Researcher: The target is a MarR family protein from Anaerosporobacter: MGEVEISYGQELIEVISKLHGMKRRSKGFGELSQMEGMILFYLDHNLSEENTLGIKVSLITKDLDIPKPTTSKVLNSLEEKGYILRKIDRSDRRVTYISVTEEGYAYIKKIRDIRDQYVIDLMSKLGEHDAKELIRIIDKLYLIVTGEQV

The starting design is a 71-residue minibinder: SRRRAARALLIITIMVLLRFIAPRVRRKGPGSPAAKRFRRLYYAFEASVGDESDDELEEIFDELIELFDEL

A model of the two together, with the target as the first chain:
């Protein structure tokens, strides 16, 4: 038990270390800055049929713990790029609501499709048997870590 | 291809970490510093998949490990 687990643990650490060994620092260079992307994906996750006006700017600032001036600057940039819309509350002009445009949703879908393709490609190269085993093992680890098993 | 496979593995690892960390963060409450940090990392991860470089994904991984250790 202990000897086998130590051996597998050491092998896993070595594999992970190889994946990390070629780290290089660069600034974010995608179509959006990290903060722009963070807020856009937050909006997608938190918009629903129940908040038809959109998400309050104050809620974005609070939920993500981002300074107000930074939030405002990022929202201006996303609006200029055509990814979000602003609506001022008619009853309280200090309240602004944010929603995502069709172009914003298309961008989000594009990024999610890229993620899915990376995963699908790797699982395909792994092969059906090993991919199914990986999923089974991850599910088992999830139950162990979360304590949800009886 | 080796680079693409390595990126896919990093993405999967982050997805697994996020799933494992979420229950512990939930216990702290939605307004807690941990919950706010977790949301920032989650949405930054989703956005960073579109980057040409792995740098932000690797930084998110490191920050997730830090968050996990604090919980």
């Amino acid at each position: 038990m202990g000897e086998v687990e130590i051996s597998y643990g050491q092998e896993l650490i070595e594999v992970i270390s190889k994946l990390h060994g070629m780290k290089r620092r660069s600034k974010g260079f995608g179509e959006l800055s990290q903060m722009e992307g963070m807020i856009l994906f937050y909006l997608d996750h938190n918009l629903s049929e129940e908040n038809t006006l959109g998400i309050k700017v104050s809620l974005i600032t609070k939920d993500l713990d981002i300074p107000k001036p930074t939030t405002s600057k990022v929202l201006n940039s996303l609006e200029e790029k055509g990814y979000i819309l602003r609506k001022i509350d008619r009853s309280d002009r200090r309240v602004t609501y944010i929603s995502v445009t069709e172009e914003g949703y298309a961008y989000i879908k594009k990024i999610r499709d890229i993620r899915d393709q990376y995963v699908i490609d790797l699982m395909s190269k792994l092969g059906e048997h090993d991919a199914k085993e990986l999923i089974r093992i991850i599910d088992k680890l999830y139950l162990i870590v979360t304590g949800e098993q009886v | 291809s080796r680079r693409r496979a390595a990126r896919a593995l990093l993405i999967i690892t982050i997805m697994v970490l996020l799933r494992f960390i979420a229950p512990r963060v939930r216990r702290k409450g939605p307004g807690s510093p941990a919950a706010k940090r977790f949301r920032r990392l989650y949405y930054a991860f989703e956005a960073s998949v579109g980057d040409e470089s792995d740098d932000e994904l690797e930084e998110i991984f490191d920050e997730l490990i830090e968050l996990f250790d604090e919980l």

How does it sit?

Modeller: The structures and binding effects are all computed, not measured, and may be mistaken. The binder's first helix lies against target Tyr118, Leu122 and the stretch from Ile138 to Val145. Its second meets target Met38, Phe41 and Leu64, and its third reaches target His20, Lys23 and Gln34. This is our baseline until a mutant improves on it.

Researcher: Does F20Y/V49F weaken or strengthen the association?

Modeller: It weakens it, in the prediction. Binder Phe20 rests on target Leu141, Tyr142 and Val145, and binder Val49 on target Ile114 and Arg115. The added hydroxyl or bulk may fit poorly, but the mutant cannot be placed reliably.

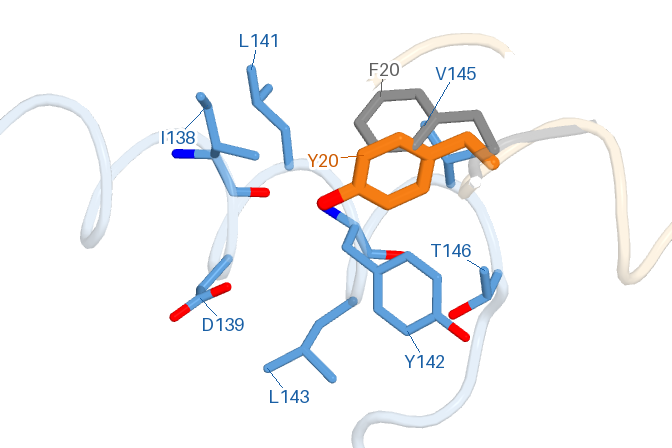
F20Y laid onto the earlier pose, with the old side chain gray, the new one orange and target residues, including Leu141, Tyr142 and Val145, blue. Only one of the repeated predictions is pictured each time, with dashes for its possible hydrogen bonds; the text follows the consensus of the predictions, so the two can differ.

Researcher: Would R40P help or hurt the interaction?

Modeller: It is predicted to hurt badly. Binder Arg40 lies against target Met38 and Leu64. The mutant's placement is uncertain, but proline removes that long side chain and probably disturbs the second helix.

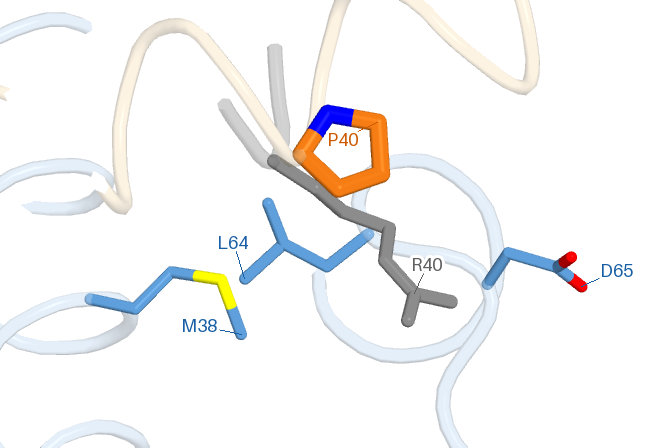
R40P beside target Met38, Leu64 and Asp65.

Researcher: Could R7K/F20W/E46D cost the binder some grip?

Modeller: Yes, the modelled grip loosens. Binder Lys7 lacks arginine's hydrogen bond to target Tyr118, and binder Trp20 loses target Leu141. Binder Asp46 adds a salt bridge to target Arg115, apparently too little compensation.

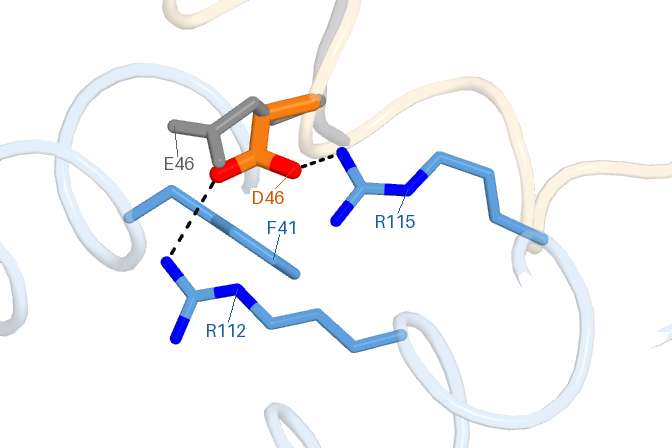
E46D with target Phe41, Arg112 and Arg115.

Researcher: Does R4K/V16Y/D55T weaken or strengthen binding?

Modeller: It greatly weakens predicted binding. In the baseline, binder Arg4 rests on target Tyr118 and forms a salt bridge with Asp121, binder Val16 meets target Ile138, and binder Asp55 skims target Arg25. Tyrosine may be too bulky at 16, but without a dependable structure for the mutant, the cause is unclear.

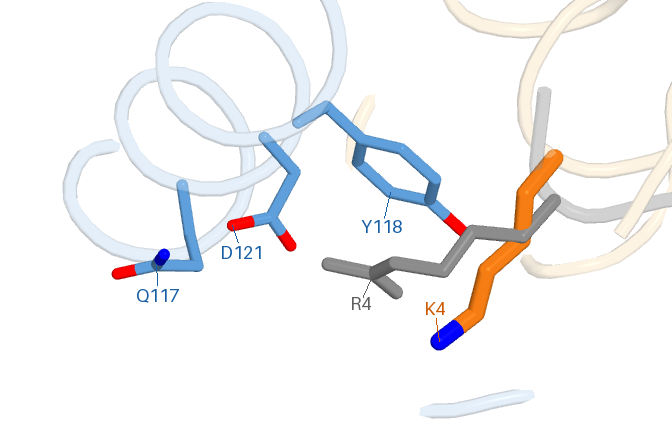
R4K near target Gln117, Tyr118 and Asp121.

Researcher: Would D51Y help or hurt?

Modeller: It helps predicted binding and becomes the baseline. In the binder's loop, Asp51 only grazes target Gly30. Tyrosine spreads over target Gly28, Phe29, Gly30 and Gln34 and hydrogen-bonds to the backbone of Leu32, Ser33 and Gln34. A broad ring with a polar tip seems to suit this exposed backbone.

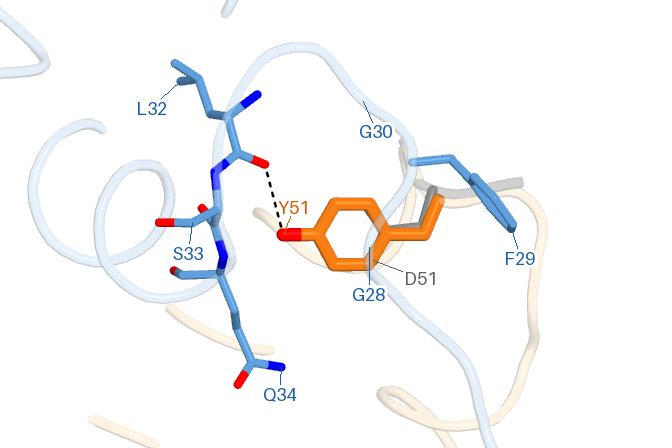
D51Y against target Gly28 to Gly30 and Leu32 to Gln34.

Researcher: Could R7K/A44S loosen the binder's hold?

Modeller: No, the modelled hold tightens, so both changes carry forward. Binder Lys7 stays on target Tyr118 without the hydrogen bond, and binder Ser44 touches target Gln34 as alanine does. Neither explains the gain, though binder Tyr51 and Glu52 now engage target Glu31.

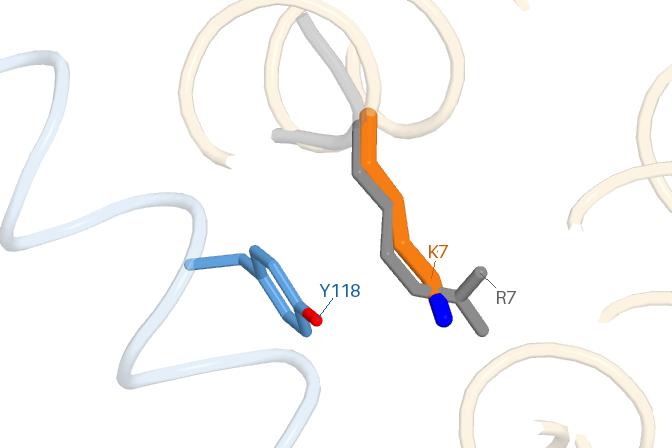
R7K beside target Tyr118.

Researcher: Does A6F/I11T/F68Y weaken or strengthen the association?

Modeller: The computed association weakens greatly. Binder Phe6 gains target Leu19 and Lys23, while binder Tyr68 finds no lasting contact. Binder position 11 leaves target Tyr118 for Arg115. Losing isoleucine's hydrophobic cover on that ring may be costly, though the change isn't isolated.

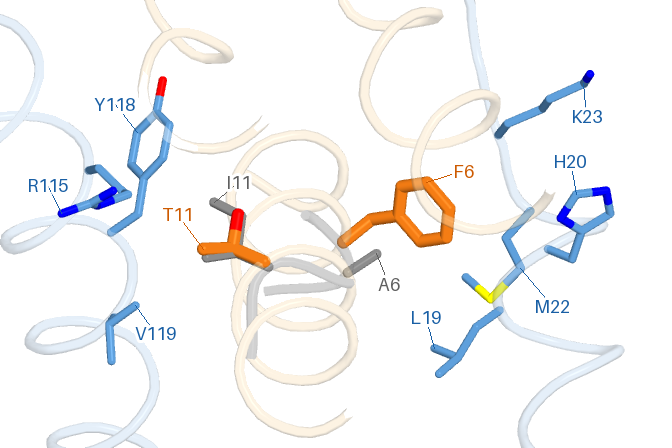
A6F and I11T near target Leu19, Lys23, Arg115 and Tyr118.

Researcher: Would F20V/S53T/E56S help or hurt the interaction?

Modeller: Hurt, by the prediction. Binder Val20 keeps target Val145 but loses Leu141 and Tyr142, presumably for lack of reach. Binder Thr53 loses serine's hydrogen bond to the target's Arg24 backbone, and binder Ser56 withdraws from target Gln34.

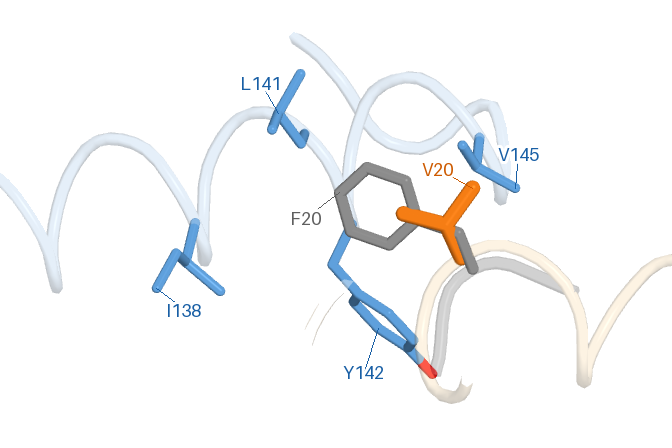
F20V with target Ile138, Leu141, Tyr142 and Val145.

Researcher: Could R4Q/L9F/F68L cost some grip?

Modeller: Yes, it is expected to slacken. Neutral Gln4 gives up the binder's salt bridge to target Asp121, a plausible cause. Binder Phe9 adds target Val15 alongside Leu19, while binder Leu68 loses a faint contact with target Val145.

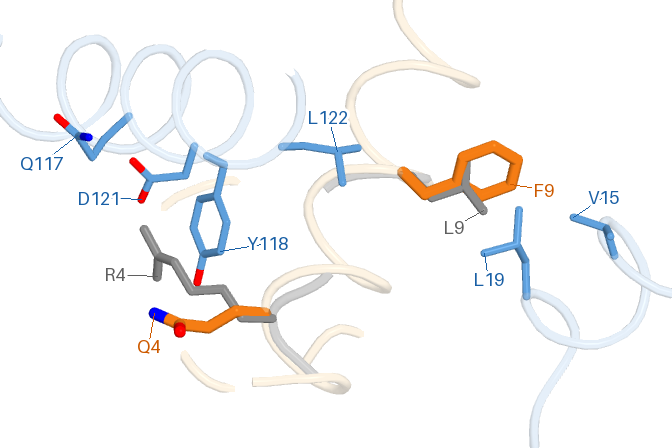
L9F and R4Q near target Val15, Leu19, Tyr118 and Asp121.

Researcher: Does K36R/Y43P/Y51G weaken or strengthen binding?

Modeller: It weakens modelled binding. Binder Arg36 loses the hydrogen bond to target Lys62's backbone, and binder Gly51 those to target Leu32 through Gln34. Binder Pro43 loses target Leu64 and the hydrogen bond to His45, and may strain its helix. Any of these could contribute.

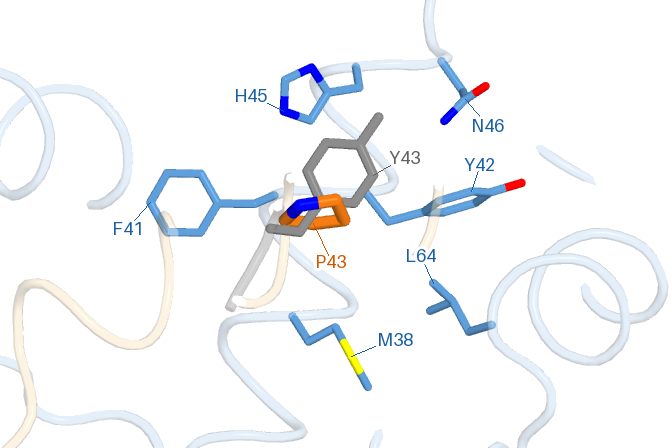
Y43P among target Met38, Phe41, Tyr42, His45 and Leu64.

Researcher: Would A5D/R24L/Y43F help or hurt?

Modeller: It helps in the model, and all three changes join the baseline. Where binder Ala5 only brushes target Leu122, aspartate settles against it and forms a salt bridge with target Lys125. Binder Phe43 keeps target Met38, Phe41, Tyr42 and His45 without tyrosine's hydrogen bond, and binder Leu24 has no stable partner. The new charge pair is a plausible, unisolated cause.

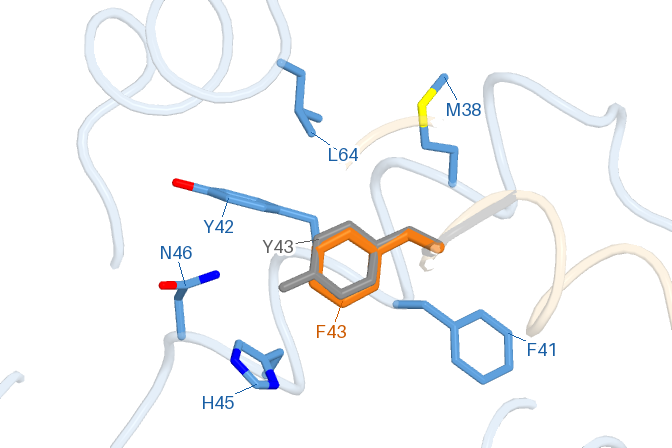
Y43F among target Met38, Phe41, Tyr42 and His45.

Researcher: Could A6F/F43H/A47F cost the binder some grip?

Modeller: No, the predicted grip stays about the same, so the baseline stands. Binder Phe6 meets target Met22, and binder His43 keeps phenylalanine's partners. Binder Phe47 extends to target Leu32, Tyr107 and Ile111, but binder Tyr51 loses its hydrogen bond to target Ser33. Gains and losses may cancel.

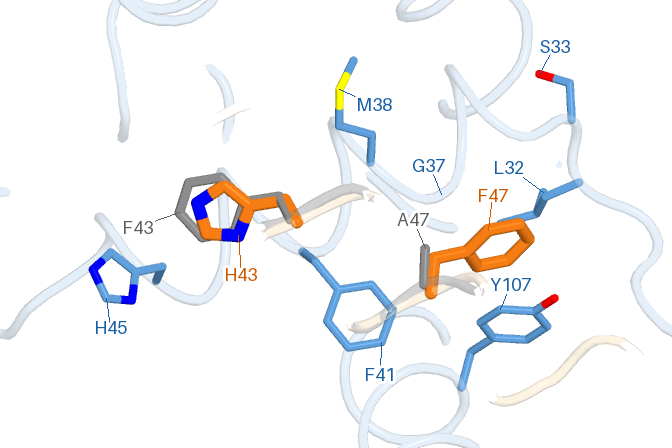
A47F and F43H near target Leu32, Gly37, Phe41, His45 and Tyr107.

Researcher: Does F20M weaken or strengthen the association?

Modeller: Neither, really, in the prediction, and Phe20 remains in the binder. Methionine reaches the same target residues, Ile138, Leu141, Tyr142 and Val145, suggesting that this patch needs hydrophobic fit more than an aromatic ring.

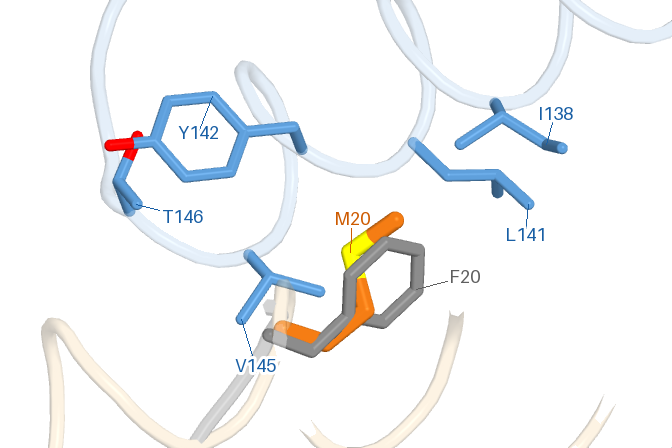
F20M against target Ile138, Leu141, Tyr142 and Val145.

Researcher: Would A8Y help or hurt the interaction?

Modeller: It hurts severely in the model. Binder Ala8 nestles against target Tyr118 and Leu122. Tyrosine trades Leu122 for target Asp121, and binder Arg4 and Asp5 lose packing too. The ring probably wedges closely fitted helices apart.

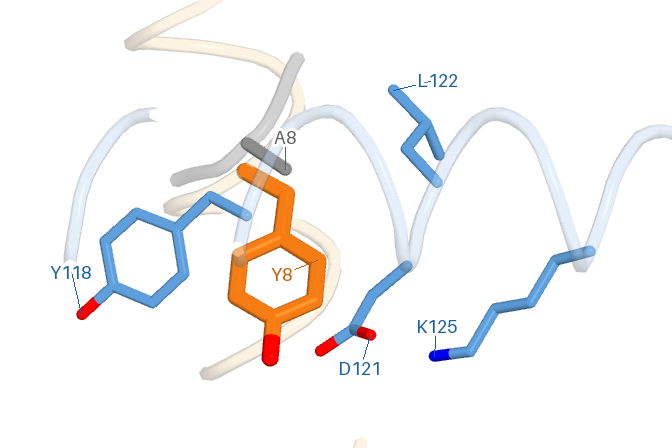
A8Y beside target Tyr118, Asp121, Leu122 and Lys125.

Researcher: Could F43E/D55F/F61I loosen the hold?

Modeller: Yes, it is predicted to loosen. Binder Glu43 hydrogen-bonds to target His45 but puts a charge beside Met38 and Phe41, which is likely unfavorable. Binder Phe55 only skims target Arg24, and binder Ile61 loses target Ile16 and His20, so the blame may be shared.

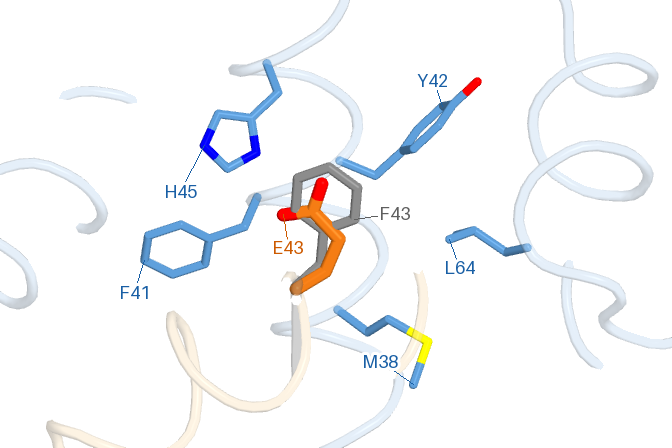
F43E among target Met38, Phe41, Tyr42 and His45.

Researcher: Does L10F/S48N/G50R weaken or strengthen binding?

Modeller: Computed binding is far weaker. Binder Phe10 loses target Leu19, and binder Asn48 loses serine's hydrogen bond to target Gln34. Binder Arg50 hydrogen-bonds to target Tyr107, but replacing glycine may disturb the adjoining loop.

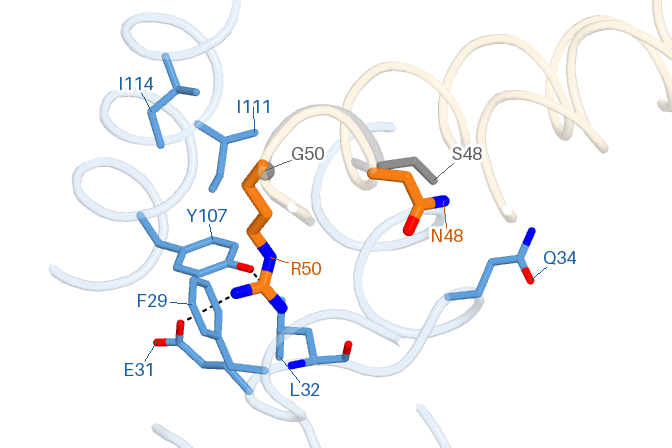
G50R and S48N near target Glu31, Gln34, Tyr107 and Ile111.

Researcher: Would I12V/Y42K help or hurt?

Modeller: Neither, as modelled, so the baseline stays. The binder's smaller Val12 still reaches target Val119, and binder Lys42 merely grazes target His45, where tyrosine has no lasting contact.

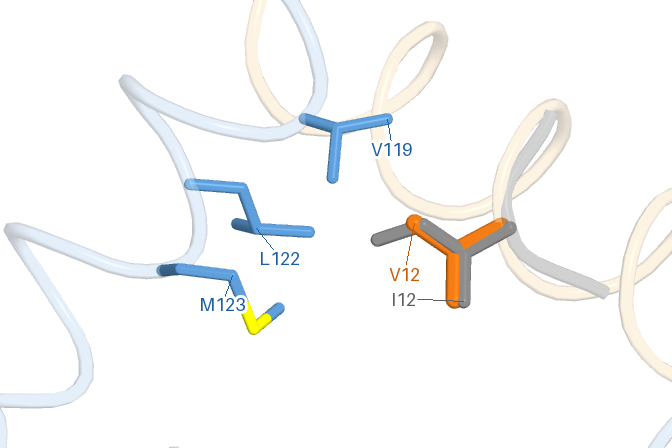
I12V with target Val119, Leu122 and Met123.

Researcher: Could I14A/Y42K/D69G cost some grip?

Modeller: No, the predicted grip tightens, and this becomes the baseline. Binder positions 14 and 69 have no stable target contact before or after, and binder Lys42 again only brushes target His45. The contacts don't explain this gain.

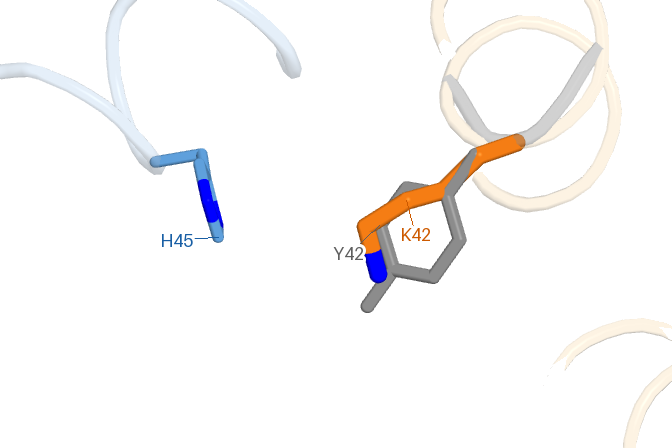
Y42K beside target His45.

Researcher: Which design is best overall?

Modeller: That last mutant, predicted to bind far better than the start. It carries A5D/R7K/I14A/R24L/Y42K/Y43F/A44S/D51Y/D69G: SRRRDAKALLIITAMVLLRFIAPLVRRKGPGSPAAKRFRRLKFSFEASVGYESDDELEEIFDELIELFGEL

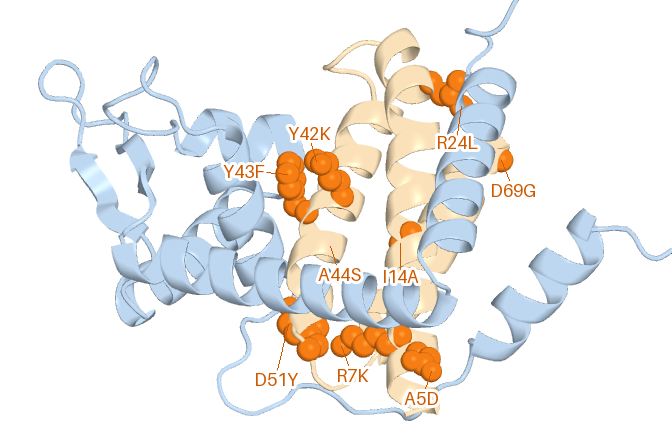
The final complex, with the target pale blue, the binder pale orange and side chains that differ from the start as orange spheres.

Researcher: What does this target want from a binder?

Modeller: The predictions favor a close fit along target Tyr118 and Leu122, with a small alanine at binder position 8 and probably a hydrophobic residue at 11. Binder Arg4 and Asp5 complement target Asp121 and Lys125, though their support comes from combined changes. Binder position 20 suits phenylalanine or methionine, and 43 an uncharged aromatic ring against target Met38 and Phe41. Tyrosine at binder position 51, bonding to the target's backbone around Ser33, is the one gain shown alone.

They disfavor bulk at binder position 8 and proline in place of binder Arg40. Less certainly, they argue against tyrosine, tryptophan or valine at 20, proline or glutamate at 43, and crowding beside the binder's Tyr51 loop.